# Designing a nanobody against excisionase

The target is excisionase: MAYKTMEELLASNKAYLTPCEVAGVLGTTDQQVRVCARQRPDLLGFPTIIMGSRVKIPRIPFLQYLGVKGAGEHGEE

The starting nanobody, numbered sequentially along its chain: QVQLQESGGGLVQAGGSLRLSCAASGSISSINIVGWYRQAPGKLRELVAAIFRLGGTYYADSVKGRFTISRDNAKNTVYLQMNSLKAEDTAVYYCNAKQFLDGRLYDYWGQGTQVTVSS

Co-folded model of the target and the binder:
């Protein structure tokens, strides 16, 4: 399972990330991200969306949670 | 619990340099991200630089090439070397540690250190 680096997340133009894509930056596993998103989303600090069996993480709000200035400005999806 | 203490701030002339230190205490073994944030009066706190446990760094565009984040694992300390300082770098600088533990994302913050860049 290939986790993404911060550089890869910044270069992405996706509107949503998966637990796999954020796990590396957070220093955890995709399973831990999924469990927390379903059971205690209030403990994550960034929004998640539950769609059936899938957990989606809005990319811009996730980057804003990390404090990246300019996330969501021109050219961001 | 992780406690963070910043040092190294102060008054410096434009073009000068400072090195900030963030010393961590407590249980640091699973700290995943250490970042330097800054906040000027009336502005939102912004991430300036970060260093990740598994490797890699991040720099905001406004500081890239001038600031360098590094860590000394033996001392549980993260440094921010700030060169070629500008007036717009004036802010309170905060150290932050992010730890994902037991299904929860913890944020630990230092008290902040003032950096003032004069012309």
């Amino acid at each position: 399972m290939a986790y993404k680096t911060m550089e890869e997340l910044l270069a992405s133009n996706k509107a949503y990330l998966t637990p796999c894509e954020v796990a590396g930056v957070l220093g955890t596993t995709d399973q831990q991200v999924r469990v927390c998103a379903r059971q205690r989303p209030d403990l994550l600090g960034f929004p998640t969306i539950i769609m059936g069996s899938r957990v989606k993480i809005p990319r811009i709000p996730f980057l804003q949670y990390l404090g990246v200035k300019g996330a969501g400005e021109h050219g961001e999806e | 619990q992780v406690q963070l203490q910043e040092s190294g701030g102060g008054l410096v002339q434009a073009g000068g340099s400072l090195r900030l230190s963030c010393a961590a205490s407590g249980s640091i073994s699973s700290i995943n991200i250490v970042g330097w944030y800054r906040q000027a009066p009336g502005k939102l706190r912004e991430l300036v630089a970060a260093i990740f446990r598994l490797g890699g760094t991040y720099y905001a565009d406004s500081v890239k090439g001038r600031f360098t984040i590094s860590r000394d694992n033996a001392k549980n300390t993260v440094y921010l070397q700030m060169n070629s300082l500008k007036a717009e770098d004036t802010a309170v600088y905060y150290c932050n540690a992010k730890q994902f533990l037991d299904g929860r994302l913890y944020d630990y913050w230092g008290q902040g250190t003032q950096v003032t860049v004069s012309s």

Every structure and outcome here is a model's prediction, and none comes from a binding measurement.

## Round 1: D107K

D107, in the binder's CDR3, forms a hydrogen bond with Y65 on a target helix. Replacing it with lysine reverses its charge.

The variant ranks worse, so the starting design remains the incumbent. The model cannot place the variant on the target with confidence. A carboxylate is a good acceptor for a tyrosine hydroxyl, and lysine's amine probably cannot take over that role.

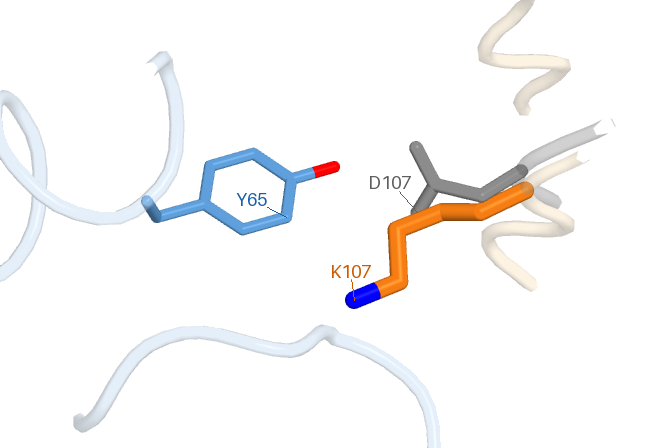
D107K beside target Y65, with the old side chain in gray, the new one in orange and the target's residues in blue. In every panel, a dashed line is a polar contact in that particular model; a bond that most other predictions lack is treated as absent in the text.

## Round 2: R53W

In the binder's CDR2, R53 hydrogen-bonds to the backbone of G27, in a target loop. Tryptophan puts a rigid double ring in its place.

This ranks worse than the incumbent and is dropped. No reliable binding mode emerges, so there are no new contacts to examine. Arginine's long, flexible chain may deliver a hydrogen bond donor to a spot that tryptophan cannot reach.

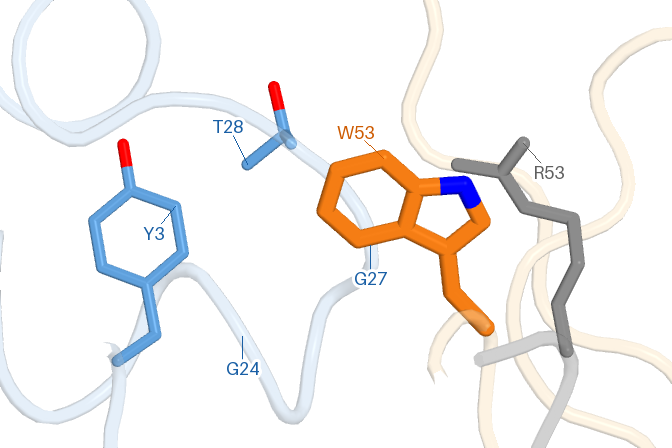
R53W with target residues G24, G27 and T28.

## Round 3: N32G

The binder's CDR1 residue N32 rests against target L26 and G27 and hydrogen-bonds to the L26 backbone. Glycine removes the side chain altogether.

The design ranks far better and becomes the incumbent. G32 only grazes target V25, L26 and G27, but contacts appear elsewhere: binder Y37 now leans on target L66, and binder L54 on target G24. Removing the asparagine, or freeing the loop's backbone, may let the whole nanobody settle more snugly. A residue can make a hydrogen bond and still be a net cost.

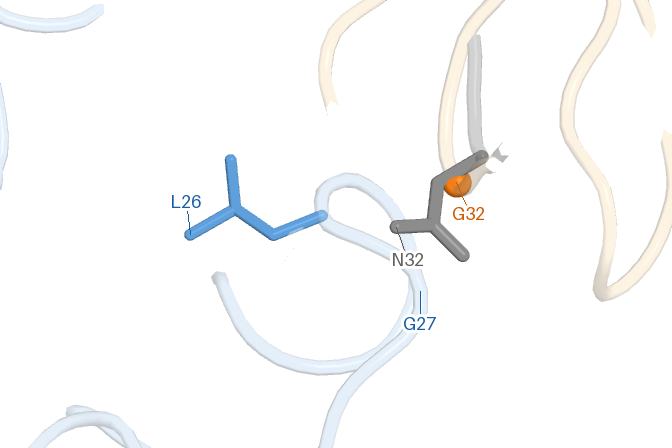
N32G next to target L26 and G27.

## Round 4: Y58L

Y58, in the binder's CDR2, covers M6 and L10 on a helix near the target's N-terminus. Leucine is hydrophobic too, but shorter and without a ring.

The result ranks far worse, and N32G alone is carried forward. L58 hardly reaches target M6, L10 and V68. Binder Y37 also loses its nonpolar contact with target L66, and hydrogen bonds vanish between binder L47 and target G67 and between binder D107 and target Y65. The broad ring seems to steady the wider interface.

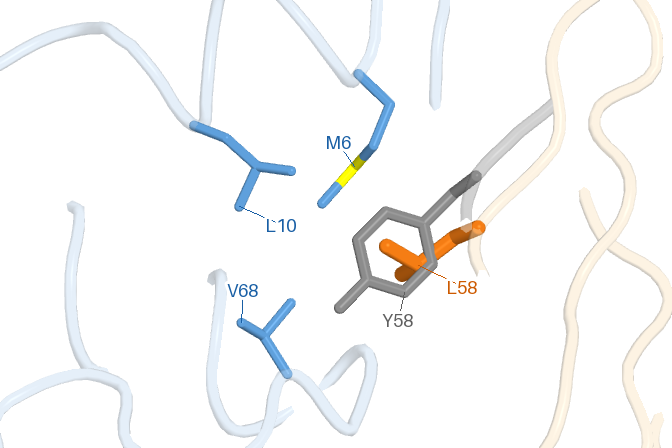
Y58L with target M6, L10 and V68.

## Round 5: F100L

In the binder's CDR3, F100 nestles among target T28, Q32, V33, C36 and L44, where a helix meets nearby loops. Leucine offers a smaller, branched side chain.

Against the incumbent, it ranks far worse and is discarded. The prediction no longer settles on a trustworthy complex. Hydrophobic character alone appears insufficient here, perhaps because leucine cannot fill the space as a flat ring does.

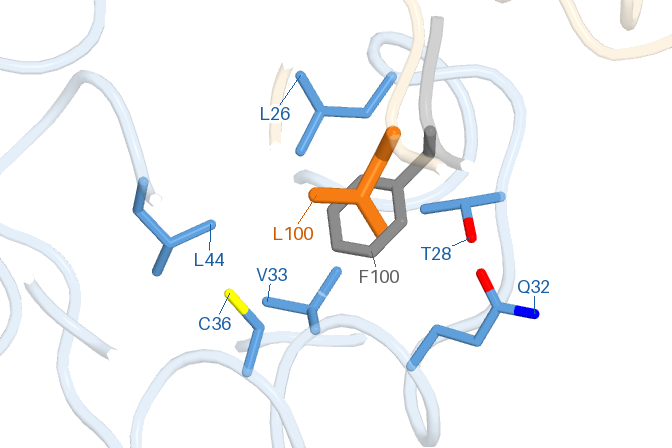
F100L among target T28, Q32, V33, C36 and L44.

## Round 6: K98H

The binder's K98, also in CDR3, lies against the helical target residues Y65 and L66. Histidine is shorter, stiffer and mostly uncharged.

The replacement ranks far worse, so K98 stays. The model is unsure how this variant sits on the target. Lysine combines a slender hydrocarbon stem with a charged tip, and histidine may be a poor substitute for either part.

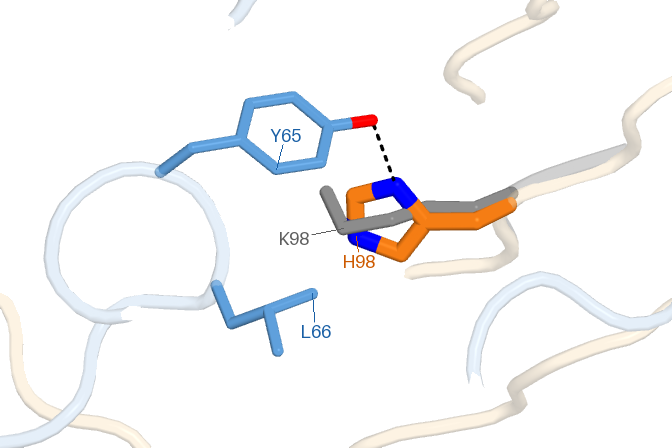
K98H alongside target Y65 and L66.

## Round 7: F100W

Tryptophan enlarges the ring at binder position 100, where phenylalanine contacts target T28, Q32, V33, C36 and L44.

It ranks worse, though by less than leucine did, and the incumbent holds. W100 keeps all those neighbours and adds target L26, but binder L105 loses its contact with target L44. The site seems to accept a large aromatic group, with the extra bulk crowding another part of CDR3. Touching more of the target does not guarantee a better fit.

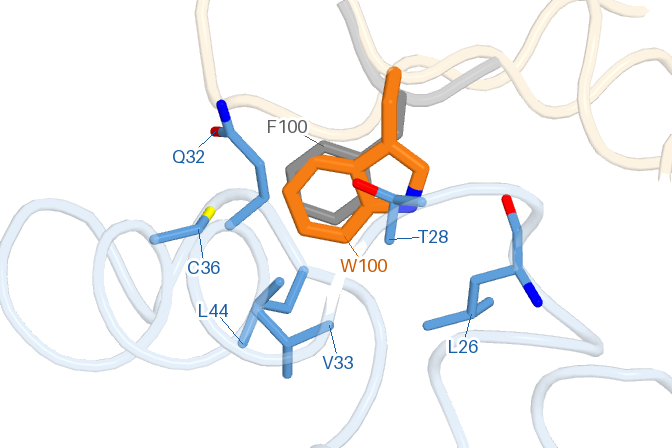
F100W surrounded by target L26, T28, Q32, V33, C36 and L44.

## Round 8: F100G

Glycine strips away the binder ring that sits between target T28, Q32, V33, C36 and L44.

This design ranks far worse and is set aside. G100 merely brushes target L26, T28 and Q32. Binder L54 leaves target G24, binder L105 loses its backbone hydrogen bond to target L43, and binder R104 ends up near the like-charged target R40. The ring probably anchors CDR3, which shifts into a less favorable position without it.

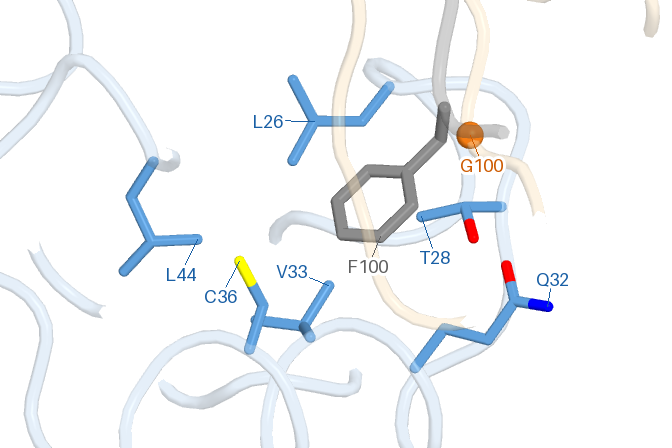
F100G with target L26, T28, Q32, V33, C36 and L44.

## Round 9: L54E

L54, in the binder's CDR2, sits against target G24 and G27, where a helix gives way to a loop. Glutamate brings a negative charge to this spot.

The variant ranks worse, leaving the incumbent unchanged. E54 makes no consistent contact with the target. Glycines expose a flat stretch of backbone with no positive charge, so a carboxylate probably gains more by staying in water.

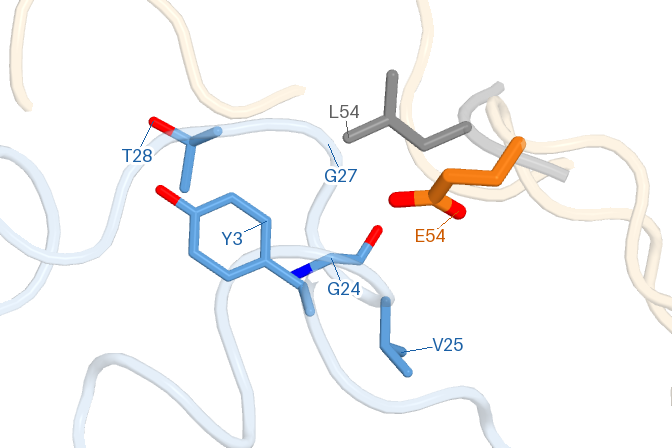
L54E near target G24, V25, G27 and T28.

## Round 10: Y58R

Arginine replaces the binder's Y58, whose ring lies over target M6 and L10. It has ample length and a flat end group, but it is charged.

The change ranks far worse and is not kept. No dependable placement on the target is found. Together with Y58L, this suggests that the methionine and leucine patch favors a partner that is both broad and uncharged.

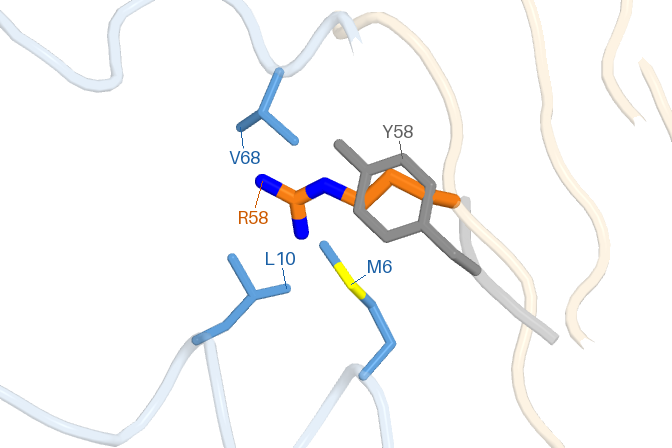
Y58R facing target M6, L10 and V68.

## Round 11: L54Y

Tyrosine puts a ring and a hydroxyl at binder position 54, where leucine touches target G24 and G27.

This one ranks better, and the incumbent now carries N32G+L54Y. Y54 keeps contact with both target glycines and adds a hydrogen bond to the G27 backbone. A ring can lie flat on a surface that lacks side chains, and a hydroxyl can pair with exposed backbone without burying a charge. That may explain why tyrosine suits the site better than leucine or glutamate.

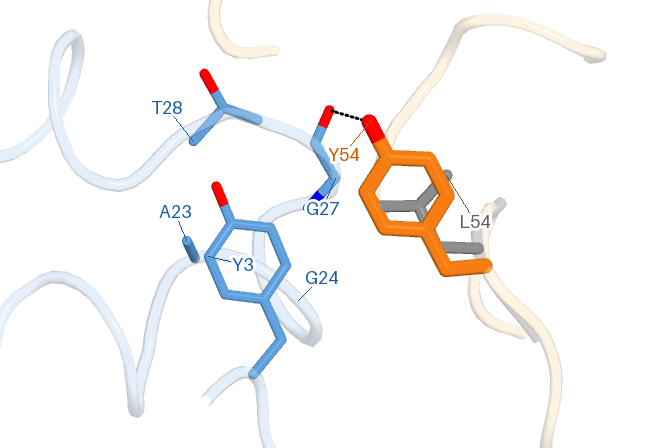
L54Y with target A23, G24, G27 and T28.

## Round 12: F52V

The binder's F52, in CDR2, presses against target M6 and V25, which belong to different helices. Valine is much shorter.

The design ranks far worse, so F52 is retained. V52 only skims target G24, V25 and G27. Binder I33 and L47 lose contact with target V25 and L66 respectively, and binder L105 loses its backbone bond to target L43.

Meanwhile, binder F100 reaches target L26, the backbone of binder G103 hydrogen-bonds to target Q32, and binder R104 approaches the positive target R40. Such scattered changes suggest that the nanobody shifts once this hydrophobic support is gone.

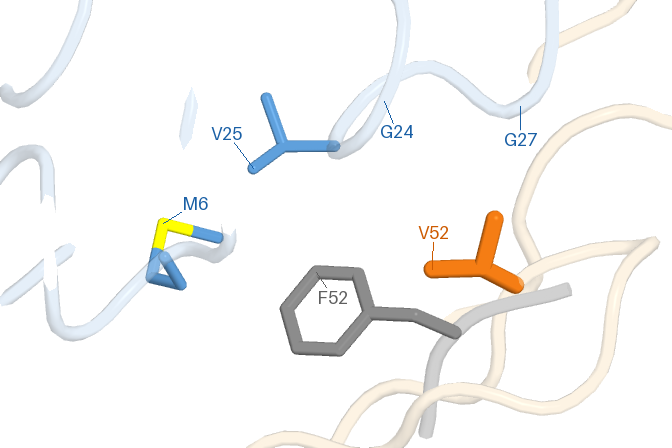
F52V with target M6, G24, V25 and G27.

## Round 13: D107L

Leucine is similar in shape to the binder's D107, which hydrogen-bonds to target Y65, but its side chain is nonpolar.

It ranks worse than the incumbent, which keeps its aspartate. L107 makes only glancing contact with target Y65, and the hydrogen bond is gone. Neither leucine nor lysine has an acceptor in its side chain, a plausible common cause of both results.

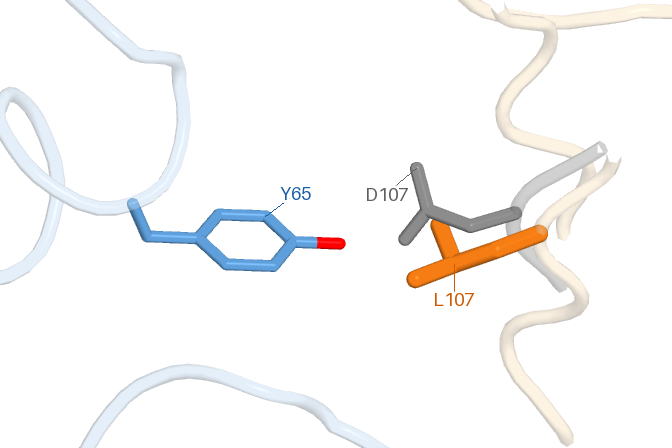
D107L beside target Y65.

## Round 14: G103L

G103, in the binder's CDR3, has only a faint contact with target C36. Leucine adds a hydrophobic side chain where there was none.

The replacement ranks better, making N32G+L54Y+G103L the incumbent. L103 lies against Q32, V35 and C36 along one face of a target helix. The likely benefit is that it covers a largely nonpolar surface that glycine left open, extending the patch occupied by binder F100.

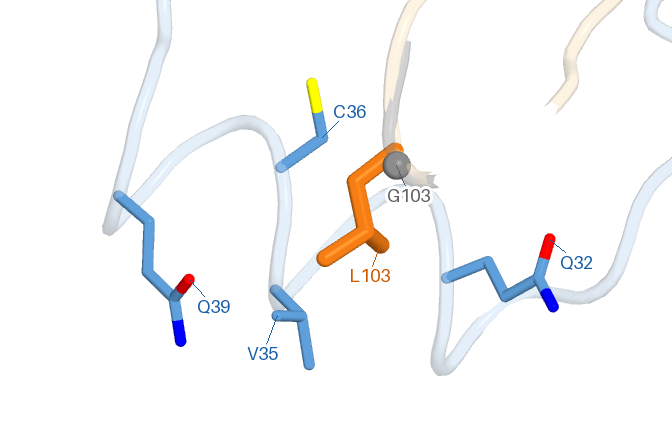
G103L along target Q32, V35, C36 and Q39.

## Round 15: L105G

L105, in the binder's CDR3, makes a backbone-to-backbone hydrogen bond with target L43, while its side chain meets target L44, F46 and Y65. Glycine leaves only the backbone.

This variant ranks far worse and is dropped. G105 keeps the bond to target L43, but the side-chain contacts disappear, as does the hydrogen bond from binder D107 to target Y65. The leucine probably both fills a hydrophobic hollow and helps keep that neighbouring bond aligned.

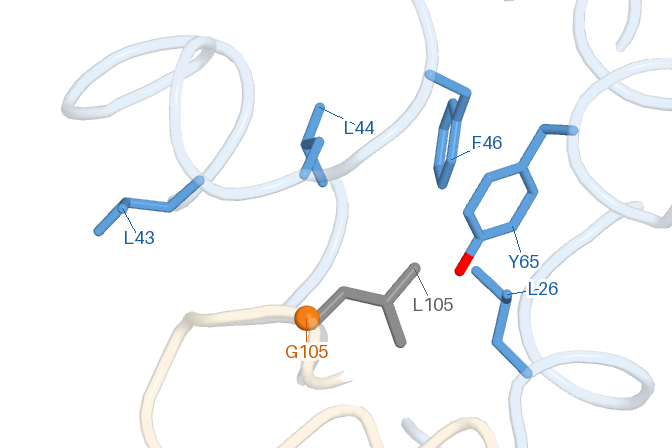
L105G with target L43, L44, F46 and Y65.

## Round 16: K98L

Leucine removes the charge and shortens the chain at binder position 98, where lysine rests on target Y65 and L66.

Like histidine, it ranks far worse, and the incumbent stands. The model finds no convincing arrangement of the complex. Leucine might seem a natural partner for these target residues, so the contacts alone do not explain the result. Lysine's reach, flexibility or charge could each matter.

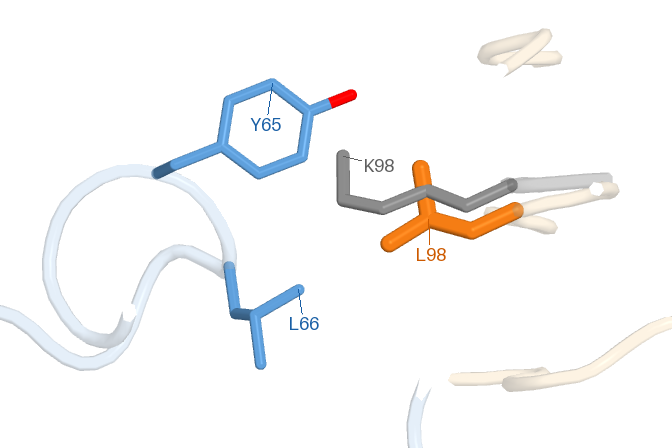
K98L next to target Y65 and L66.

## Round 17: F100H

Histidine offers a smaller, more polar ring in place of the binder's F100, which touches target T28, Q32, V33, C36 and L44.

The outcome is a design that ranks far worse, so phenylalanine stays. H100 contacts only target L26 and T28. Binder L105 loses target F46, and binder R104 again comes close to target R40. Across the replacements tried here, the site appears to favor a large nonpolar ring, with phenylalanine the closest fit.

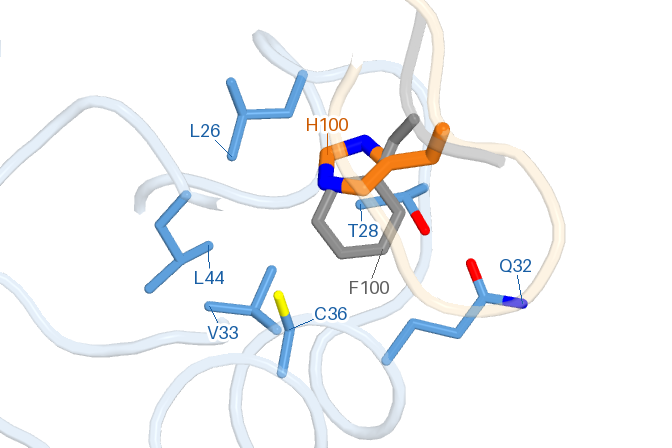
H100 in the F100H variant, with target L26, T28, Q32, V33, C36 and L44.

## Round 18: L105V

Valine is one carbon shorter than the binder's L105, which touches target L44, F46 and Y65 and shares a backbone hydrogen bond with target L43.

It ranks worse, though less so than glycine, and is not adopted. V105 keeps the backbone bond and the contact with target L44, but misses F46 and Y65. Binder D107 again loses its bond to target Y65. The progression from glycine through valine to leucine suggests that reaching the target's aromatic residues matters.

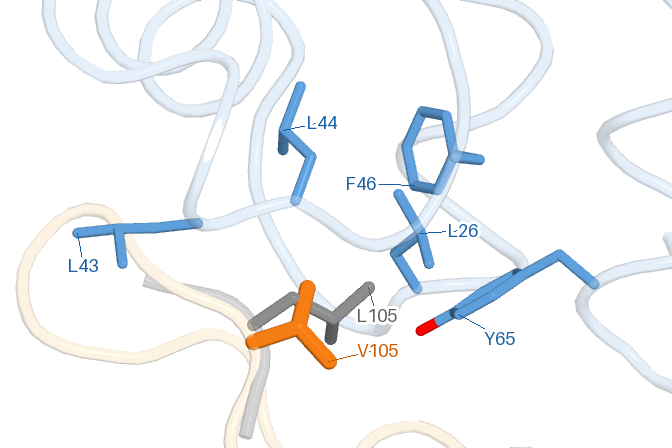
L105V among target L43, L44, F46 and Y65.

## The final design

The best design carries N32G+L54Y+G103L. It ranks far better than the start, and its interface is predicted with confidence.

Its sequence is: QVQLQESGGGLVQAGGSLRLSCAASGSISSIGIVGWYRQAPGKLRELVAAIFRYGGTYYADSVKGRFTISRDNAKNTVYLQMNSLKAEDTAVYYCNAKQFLDLRLYDYWGQGTQVTVSS

In this complex, binder Y54 touches target T5, G24 and V25 and hydrogen-bonds to the M6 backbone. These partners differ from those in round 11, so its exact placement is uncertain.

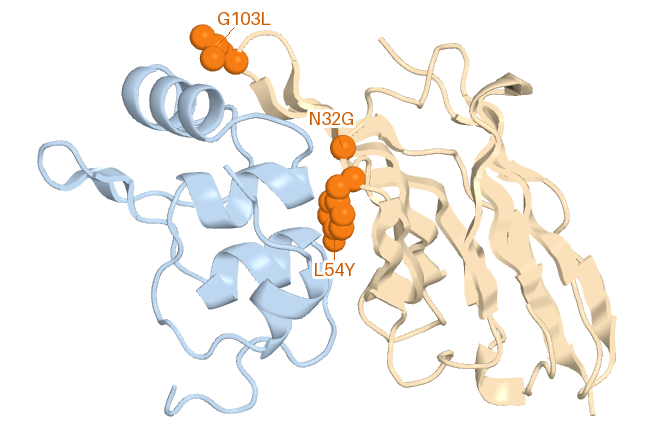
The whole final complex, with the target in pale blue, the binder in pale orange and the side chains that differ from the start as orange spheres.

## What this target wants from a binder

The predictions favor well-fitted hydrophobic side chains at the core. Binder F52 and Y58 cover the target surface around M6, L10 and V25, F100 fills the site between T28, V33, C36 and L44, and L105 reaches F46 and Y65. Every smaller replacement at these positions ranks worse or far worse, and tryptophan appears too bulky at 100.

Around that core, they favor glycine at binder position 32, tyrosine at 54 near target G24, and leucine at 103 against the target helix bearing V35 and C36. They also favor keeping binder K98 against target Y65 and L66, R53 bonded to the target's G27 backbone, and D107 bonded to target Y65. Binder framework residues Y37, E46 and L47 meet the target stretch from L66 to K69, though none was varied.

The changes to avoid, by these predictions, are shrinking the core side chains, placing arginine at 58 or glutamate at 54, and giving up the polar residues at 53, 98 and 107.